The target is a eukaryotic acylphosphatase: MANVYKFKFNVRGKVQGVFFRKYTKLEADKLGIKGYVRNEEDGSVSGEGQTNDESKMNEFKHFLESVGSPNSKIESCSFTLDNDSTSNYDSFNILY

The starting antibody Fv, with heavy chain (HC) and light chain (LC) each numbered sequentially: VH: QVQLQESGPGLVKPSETLSLTCTVSGFISGKYYYHWVRQAPGKGLEWLGVILLLLVAIYNTPFTSRLTISVDTSKNQFSLKLSSVTAADTAVYYCARTEGDTIAHWGQGTLVTVSS VL: EIVLTQSPDFQSVTPKEKVTITCRASQSVLKNLHWYQQKPDQSPKLLIKHASTLQSGIPSRFSGSGSGTDFTLTINSLEAEDAATYYCQQNQNEIRTFGQGTKLEIK

The two are predicted to dock like this:
Amino acid sequence: MANVYKFKFNVRGKVQGVFFRKYTKLEADKLGIKGYVRNEEDGSVSGEGQTNDESKMNEFKHFLESVGSPNSKIESCSFTLDNDSTSNYDSFNILY
Amino acid sequence: QVQLQESGPGLVKPSETLSLTCTVSGFISGKYYYHWVRQAPGKGLEWLGVILLLLVAIYNTPFTSRLTISVDTSKNQFSLKLSSVTAADTAVYYCARTEGDTIAHWGQGTLVTVSS
Amino acid sequence: EIVLTQSPDFQSVTPKEKVTITCRASQSVLKNLHWYQQKPDQSPKLLIKHASTLQSGIPSRFSGSGSGTDFTLTINSLEAEDAATYYCQQNQNEIRTFGQGTKLEIK
């Protein structure tokens, strides 16, 4: 029986205008993470993810907290498990 | 300070492919973003696209079907191919690189004329 | 697509005067708005980054202000060498755009 990890994230700092969403999608696709990422009106970037691989989730979390895109500046990251979510994704997409 | 130099044919026939190369002094790095911008005679600047992490290109909407930007890190070059050109594609073509997130270093530009 | 609209398109100016050029974005670009100067037959040159930060090597008579949708480039005490076309540019979106340009000529 495979475990499914579902999570939400919000990243604050210099994260819009630096291709952060594009690099997030590239990282998610590399790791097999499904979900979405979008810019928020307050200047932050948020989204959701799901995976059955805890190791890949932790790599994605590290990307969001500490790596980001070139010339991004990550000031804070909220990363929260949401295993009660009914959402289900078959790909990782940027929402505009 | 980094130097960028465009090279390629100055004359291209309609319906053919415009092909340009930008040579970057030193090395090409995933730390920077590499852009193409053009300027038709007497007109303003038009952003064409960018290549990120040496793998992913993002194109301005009107060009998504005709434009390819690629990189050859072994030659310290990135390139532009624009297919199916018309007279409307006559312009000075600039390659450029960022400092931080902002375009700060430009090539000298090369005029490409599309004419029969 | 974020459209940048500059005003004026053209201005004939006297040396030593203060010159103001505006750029209006069709949606918020926060402070991700930059200004370029282009002289005839030359490549563009970065003047102001992130709305108000003066690029290294640019004279202090140039300044920028604004955020969101409304931005201003100011040249205090215009000099003859400032005759050029000025462009705003945004990098808030993945697809970058330029304003249409403002041409300054010296009277």
């Amino acid at each position: 029986m495979a475990n499914v990890y579902k999570f939400k994230f919000n990243v604050r700092g210099k994260v819009q205008g630096v291709f952060f969403r594009k690099y997030t999608k590239l990282e998610a696709d590399k790791l097999g993470i499904k979900g979405y990422v979008r810019n928020e009106e307050d200047g932050s970037v948020s989204g959701e993810g799901q995976t059955n691989d805890e190791s890949k989730m932790n790599e994605f979390k590290h990307f969001l907290e500490s790596v980001g895109s070139p010339n991004s500046k990550i000031e804070s990251c909220s990363f929260t498990l949401d295993n009660d979510s009914t959402s289900n994704y078959d790909s990782f997409n940027i929402l505009y | 300070q980094v130097q960028l130099q465009e090279s390629g044919p100055g004359l291209v026939k309609p319906s053919e492919t415009l092909s340009l190369t930008c040579t970057v002094s030193g090395f090409i790095s995933g730390k920077y973003y590499y852009h193409w911008v053009r300027q038709a005679p007497g007109k303003g600047l038009e952003w064409l696209g960018v290549i990120l992490l040496l793998l992913v290109a993002i194109y301005n909407t009107p060009f998504t079907s005709r434009l390819t930007i690629s990189v050859d890190t072994s030659k310290n070059q990135f390139s532009l191919k624009l297919s199916s050109v018309t007279a409307a594609d006559t312009a000075v073509y600039y390659c450029a690189r960022t400092e931080g997130d902002t375009i700060a270093h430009w090539g000298q530009g090369t005029l490409v004329t599309v004419s029969s | 697509e974020i459209v940048l609209t500059q005003s004026p398109d053209f201005q004939s100016v006297t040396p030593k005067e203060k010159v103001t050029i505006t750029c209006r974005a069709s949606q918020s670009v926060l402070k991700n708005l930059h200004w370029y100067q282009q002289k005839p037959d030359q490549s563009p040159k970065l003047l102001i980054k992130h709305a108000s930060t003066l690029q290294s090597g640019i004279p202090s008579r140039f300044s920028g202000s604004g955020s969101g949708t409304d931005f201003t480039l100011t040249i205090n005490s215009l000099e003859a060498e400032d005759a050029a076309t000025y462009y705003c540019q945004q990098n808030q979106n993945e697809i970058r755009t330029f304003g249409q340009g403002t041409k300054l000529e010296i009277k």

All structures and effects described here come from computation, not from experiment.

## Variant 1

What happens when HC D101Q removes a negative charge from CDR-H3?

Prediction: The variant underperforms the starting design in silico. HC D101 forms a salt bridge with target K14 and rests against target V18. Neutral glutamine cannot keep that charge pairing, which may be why no reliable binding arrangement emerges.

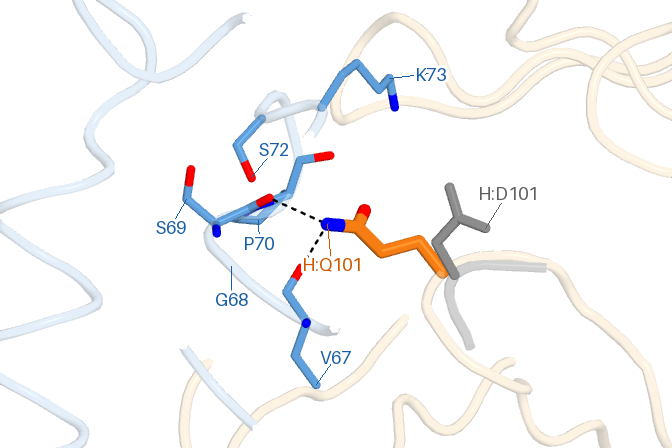
HC D101Q near target S69, P70 and K73, with the old binder overlaid on the new pose (old side chain gray, new orange, target residues blue). Dashes in these pictures mark polar contacts in a single prediction; only those that persist from model to model count as bonds in the text.

## Variant 2

How does a charge reversal, HC D101R, fare alongside the conservative LC R96K?

Prediction: The pair is predicted to impair binding. Arginine replaces the acidic partner of target K14, while lysine replaces a side chain that hydrogen-bonds to the target G17 backbone and lies against target F19. Either could contribute, and the new pose is uncertain.

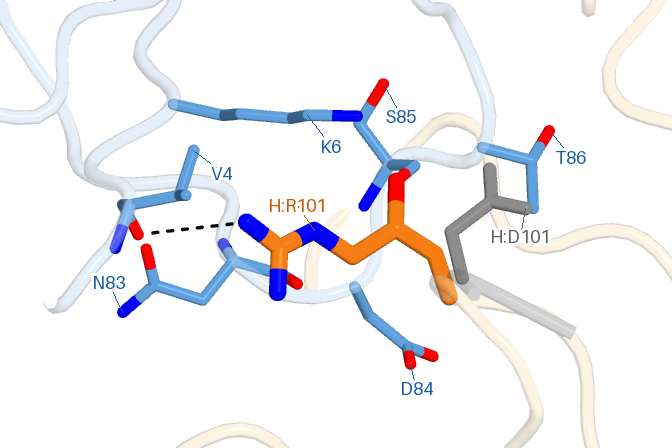
HC D101R near target K6, N83 and D84, with the old binder overlaid on the new pose.

## Variant 3

What do the aromatic rings of HC L53Y and LC Q92F bring?

Prediction: Together they are predicted to be damaging. HC L53 touches target Y23 and hydrogen-bonds to it through the backbone, and LC Q92 hydrogen-bonds to target Q16. Phenylalanine lacks the polar group for the latter bond, but the model cannot place either ring reliably.

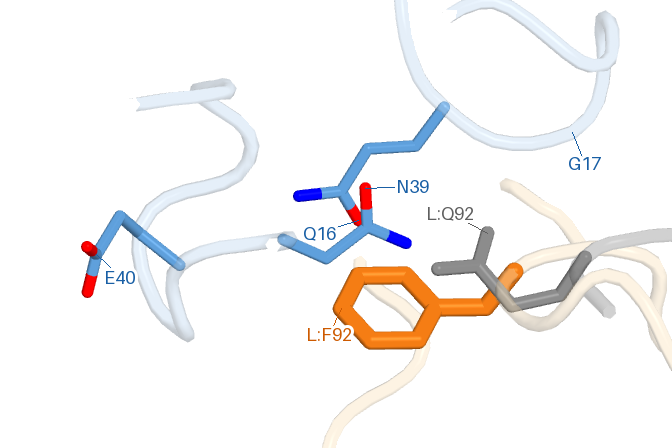
LC Q92F with target Q16, G17, N39 and E40.

## Variant 4

How does the interface respond to added positive charge from HC G100K and LC E94K?

Prediction: This variant underperforms in silico. Originally, the HC G100 backbone hydrogen-bonds to target N71, and LC E94 contacts target F19. Repulsion is plausible at a site containing target K14, R21 and K22, although the resulting complex is too uncertain to show it.

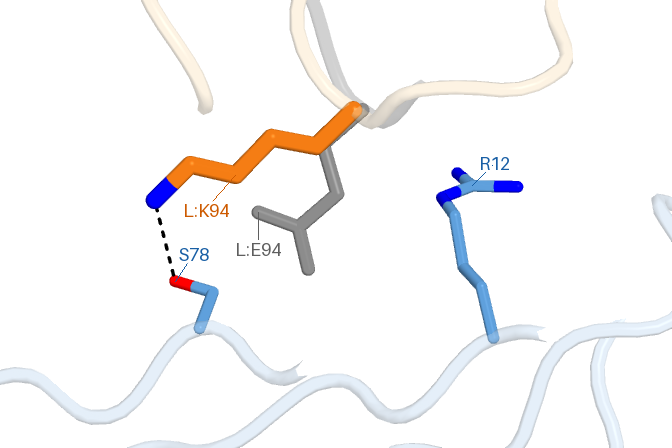
LC E94K near target R12 and S78, with the old binder overlaid on the new pose.

## Variant 5

What if HC L53Y is paired with LC H50D?

Prediction: The combination is predicted to impair binding. LC H50 only grazes target K14. Aspartate could in principle attract that lysine, but no dependable pose supports this, and the larger ring beside target Y23 may be a liability.

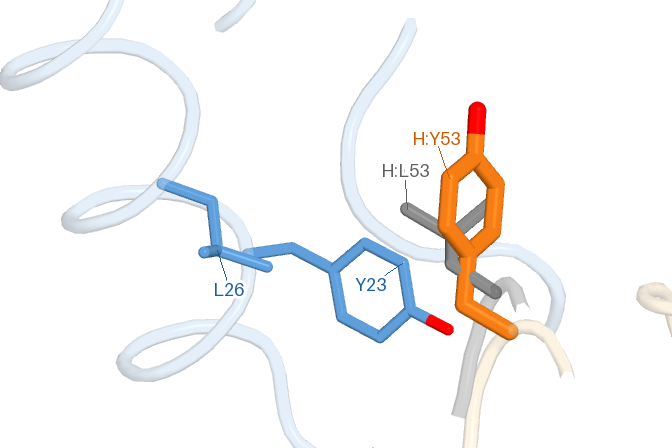
HC L53Y with target Y23 and L26.

## Variant 6

What follows from combining HC G30D with LC E94R?

Prediction: The substitutions are predicted to be damaging. HC G30 brushes target P70 and LC E94 lies against target F19, while their replacements cannot be placed with confidence. A positive residue at LC 94 is again a suspect, though it is never tested alone.

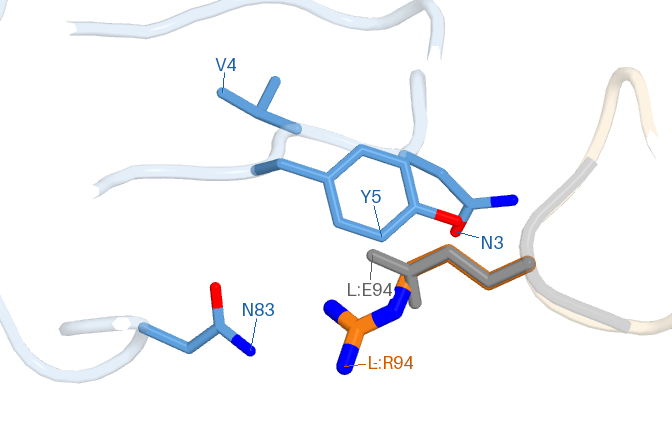
LC E94R near target N3, V4 and Y5, with the old binder overlaid on the new pose.

## Variant 7

What does exchanging a ring for a short acid, HC Y33D, do in CDR-H1?

Prediction: It is predicted to impair binding. HC Y33 packs against target F19 and P70 and hydrogen-bonds to the backbone of target V18 and P70. Aspartate probably lacks the reach and nonpolar surface for these roles, and the model no longer settles on a pose.

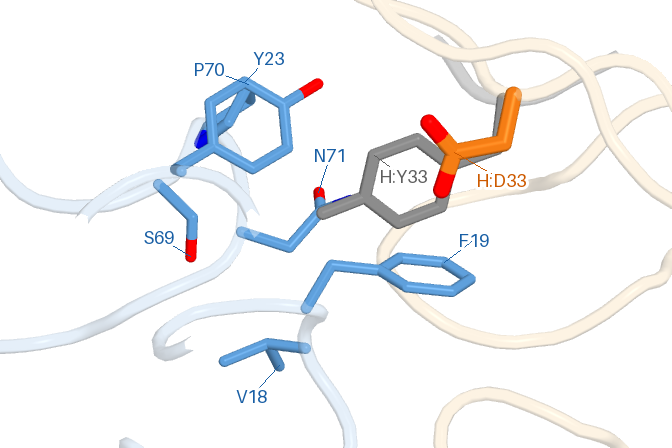
HC Y33D with target V18, F19, P70 and N71.

## Variant 8

How does a larger hydrophobic residue, HC L53W, fare on its own?

Prediction: It underperforms in silico, so the start remains the working design. Leucine's fit against target Y23 gives way to an ill-defined complex. Taken with the tyrosine variants, this suggests that bulky aromatics suit this CDR-H2 position poorly.

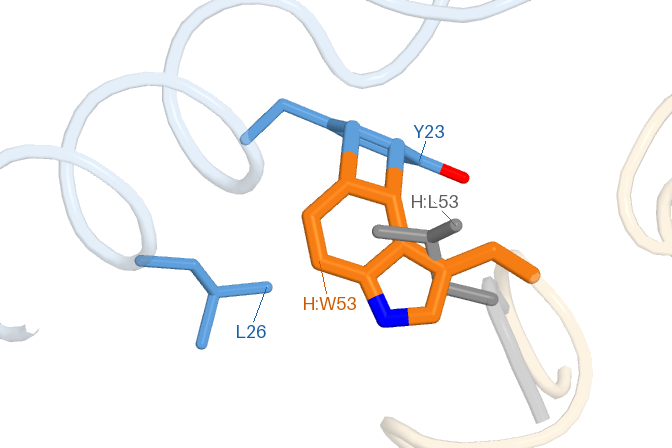
HC L53W with target Y23 and L26.

## Variant 9

What happens when LC N91V puts a nonpolar side chain into CDR-L3?

Prediction: It is predicted to improve binding greatly, and this becomes the working design. Asparagine hardly meets target G17, whereas valine packs against it. Glycine leaves its backbone exposed, and a compact branched side chain plausibly covers that surface well.

Elsewhere, HC D101 now also contacts target G17, and HC Y33 trades its hydrogen bond to the target P70 backbone for one to the target N71 backbone. HC V56 leaves target L26. The salt bridge from HC D101 to target K14 disappears too, so it seems dispensable in this arrangement.

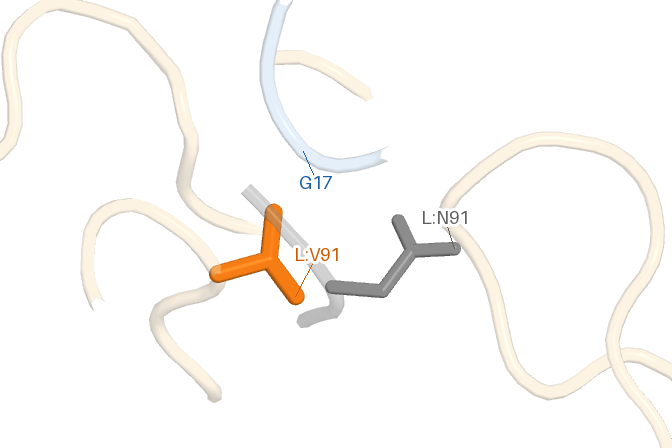
LC N91V with target G17.

## Variant 10

With LC V91 in place, what is the effect of HC Y33F plus LC N93D?

Prediction: The pair underperforms the working design in silico. Phenylalanine still contacts target V18, F19 and P70 but, lacking a hydroxyl, loses the hydrogen bonds to the backbone of target V18 and N71. LC D93 only skims target Y96, where asparagine sits closely. Either loss may matter, despite a new hydrogen bond from LC E94 to target Y96.

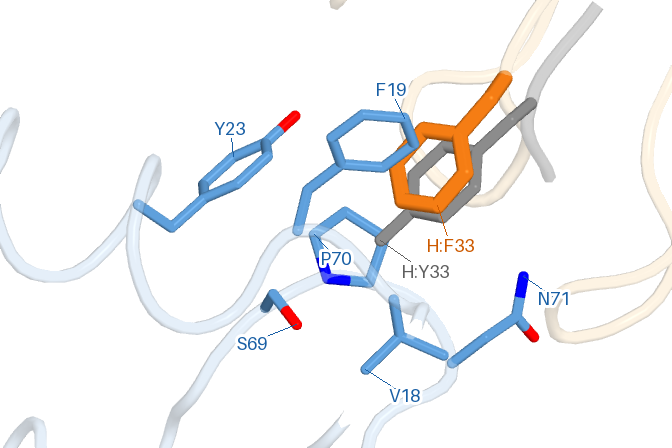
HC Y33F with target V18, F19, Y23, P70 and N71.

## Variant 11

How does a small polar residue, introduced by LC V91S, compare with valine?

Prediction: Serine is predicted to be damaging. It scarcely reaches target G17, HC Y33 returns its hydrogen bond from target N71 to P70, and HC D101 regains its salt bridge with target K14. Close packing at target G17 thus appears more valuable than that charge pair.

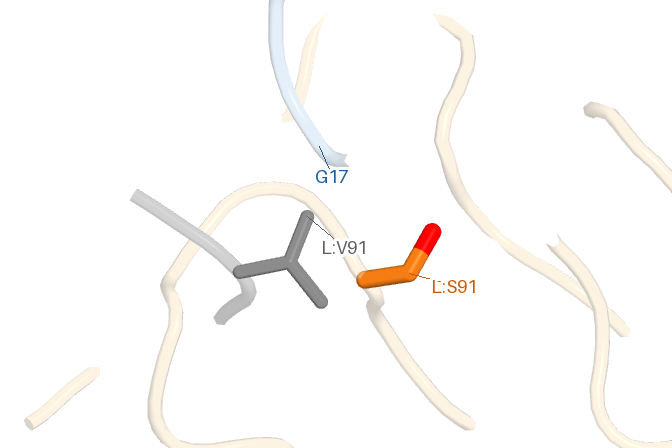
LC V91S with target G17.

## Variant 12

And what about LC V91P, nonpolar and similar in size?

Prediction: Proline underperforms valine in silico. Contact with target G17 fades, and HC Y33 loses its hydrogen bond to target N71. Nonpolar character alone seems insufficient, perhaps because proline's ring folds back onto the backbone and constrains the loop.

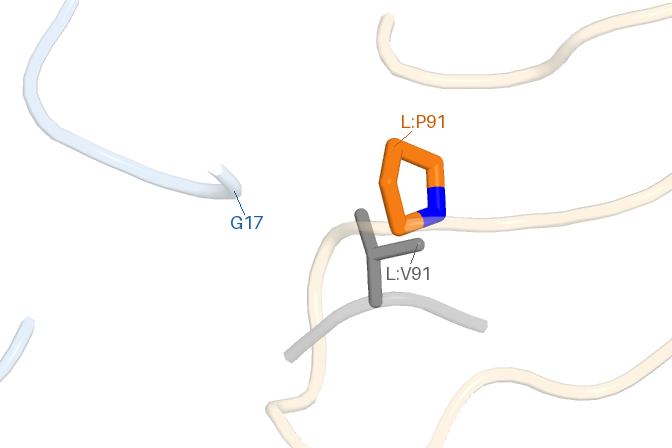
LC V91P with target G17.

## Variant 13

What comes of removing one side chain and adding another, with HC V56G and HC G100Q?

Prediction: The pair is predicted to be advantageous, and both substitutions enter the working design. Where glycine only brushes target V18 and N71, HC Q100 lies along target K14 and hydrogen-bonds to it, while its backbone bonds to target N71. A long side chain ending in an amide is a reasonable partner for lysine.

HC 56 has no stable target contact before or after, but neighbouring HC L55 gains contact with target Y23 and L26 as HC L52 and L53 stop packing against target Y23. Glycine may let this loop adjust, so neither substitution can take sole credit.

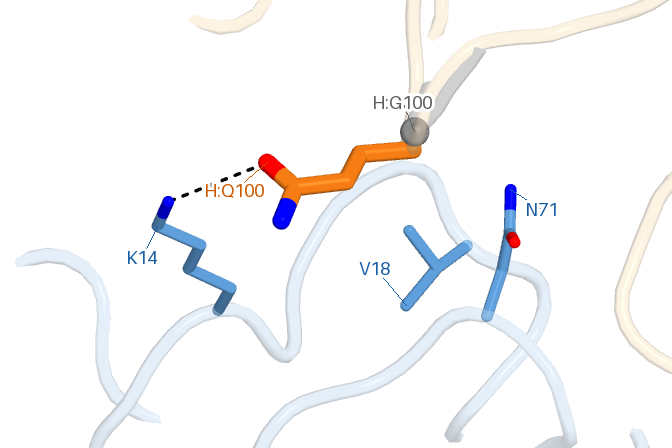
HC G100Q with target K14, V18 and N71.

## Variant 14

How do HC Q100T and LC R96W fare together?

Prediction: They are predicted to impair binding severely. Threonine loses the hydrogen bonds to target K14 and N71. Tryptophan makes no lasting contact, giving up arginine's bond to the target G17 backbone and its packing against target F19. HC Y33 also loses part of its hold, suggesting that the disruption spreads beyond the substituted positions.

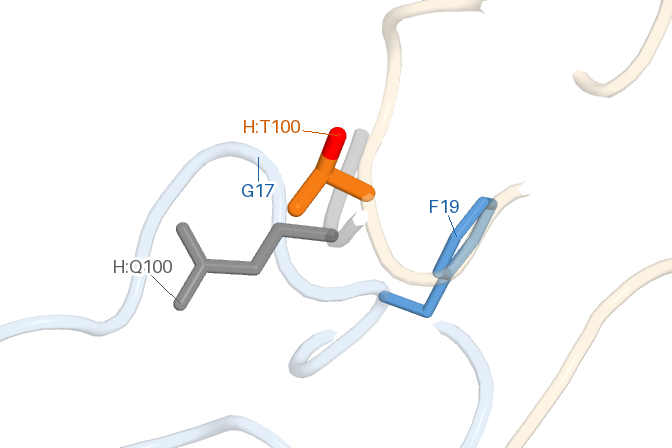
HC Q100T near target G17 and F19, with the old binder overlaid on the new pose.

## Variant 15

What results from HC G30M together with HC T98S?

Prediction: This variant outperforms the working design in silico and replaces it. The local contacts do not explain why: methionine, like glycine, only grazes target P70, and serine loses threonine's hydrogen bond to target N71. The benefit may be indirect, since HC L52 regains target Y23, while HC L53 makes a backbone hydrogen bond to that tyrosine and contacts target P70.

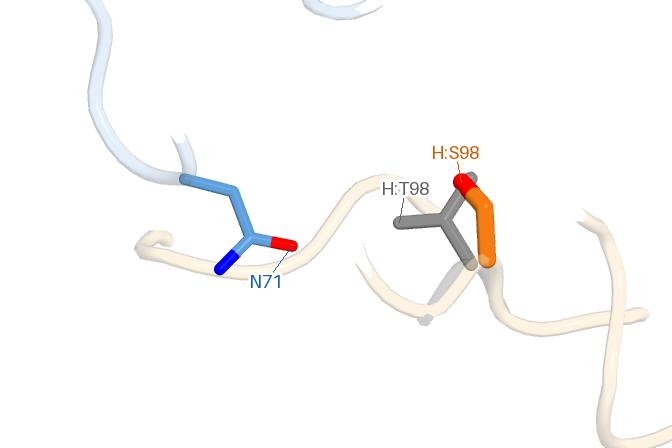
HC T98S with target N71.

## Variant 16

What if HC Y33F accompanies HC Q100D, which offers an acid to target K14?

Prediction: The combination is predicted to be damaging. Aspartate forms no salt bridge and merely skims target V18, perhaps because it is too short. HC F33 keeps target V18 and F19 but loses tyrosine's hydrogen bonds and its packing against target P70 and N71. The two effects cannot be separated here.

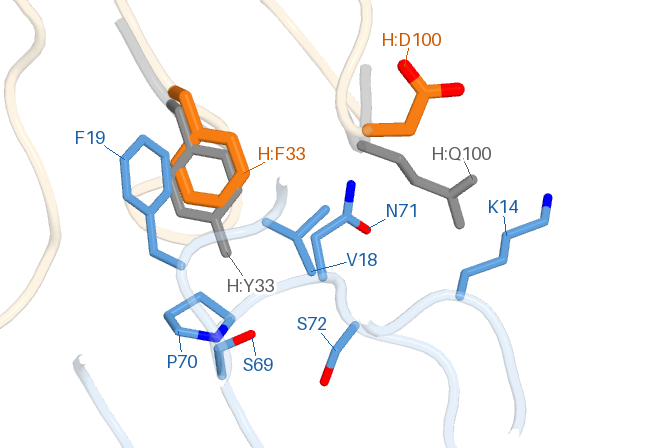
HC Y33F and HC Q100D with target K14, V18, F19, P70 and N71.

## What the predictions favor

The best design overall is variant 15, which far outperforms the start in silico and carries LC N91V with HC G30M, V56G, T98S and G100Q: VH: QVQLQESGPGLVKPSETLSLTCTVSGFISMKYYYHWVRQAPGKGLEWLGVILLLLGAIYNTPFTSRLTISVDTSKNQFSLKLSSVTAADTAVYYCARSEQDTIAHWGQGTLVTVSS VL: EIVLTQSPDFQSVTPKEKVTITCRASQSVLKNLHWYQQKPDQSPKLLIKHASTLQSGIPSRFSGSGSGTDFTLTINSLEAEDAATYYCQQVQNEIRTFGQGTKLEIK

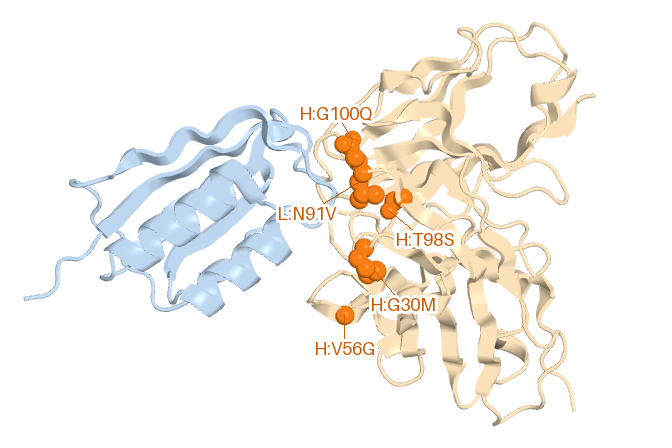
The final complex, with the target pale blue, the binder pale orange and side chains that differ from the start as orange spheres.

The predictions favor a binder that encloses the target loop from Q16 to F19. The clearest preference is for valine at LC 91, against target G17, over asparagine, serine or proline. Target F19 is surrounded by HC Y33, V50, L52 and I58 and by LC E94 and R96, while leucines at HC 52 and 55 cover the target helix around Y23.

Polar contacts complete this packing. Tyrosine at HC 33 and arginine at LC 96 bond to the target backbone, and glutamine at HC 100 reaches target K14. Support for that hydroxyl, that arginine and that glutamine comes from paired substitutions, so it is less direct.

The predictions disfavor aspartate at HC 33, large aromatics at HC 53 and, in the starting design, replacing HC D101. Positive residues at LC 94 and lysine, threonine or aspartate at HC 100 also look unfavorable, though each is seen only in combination.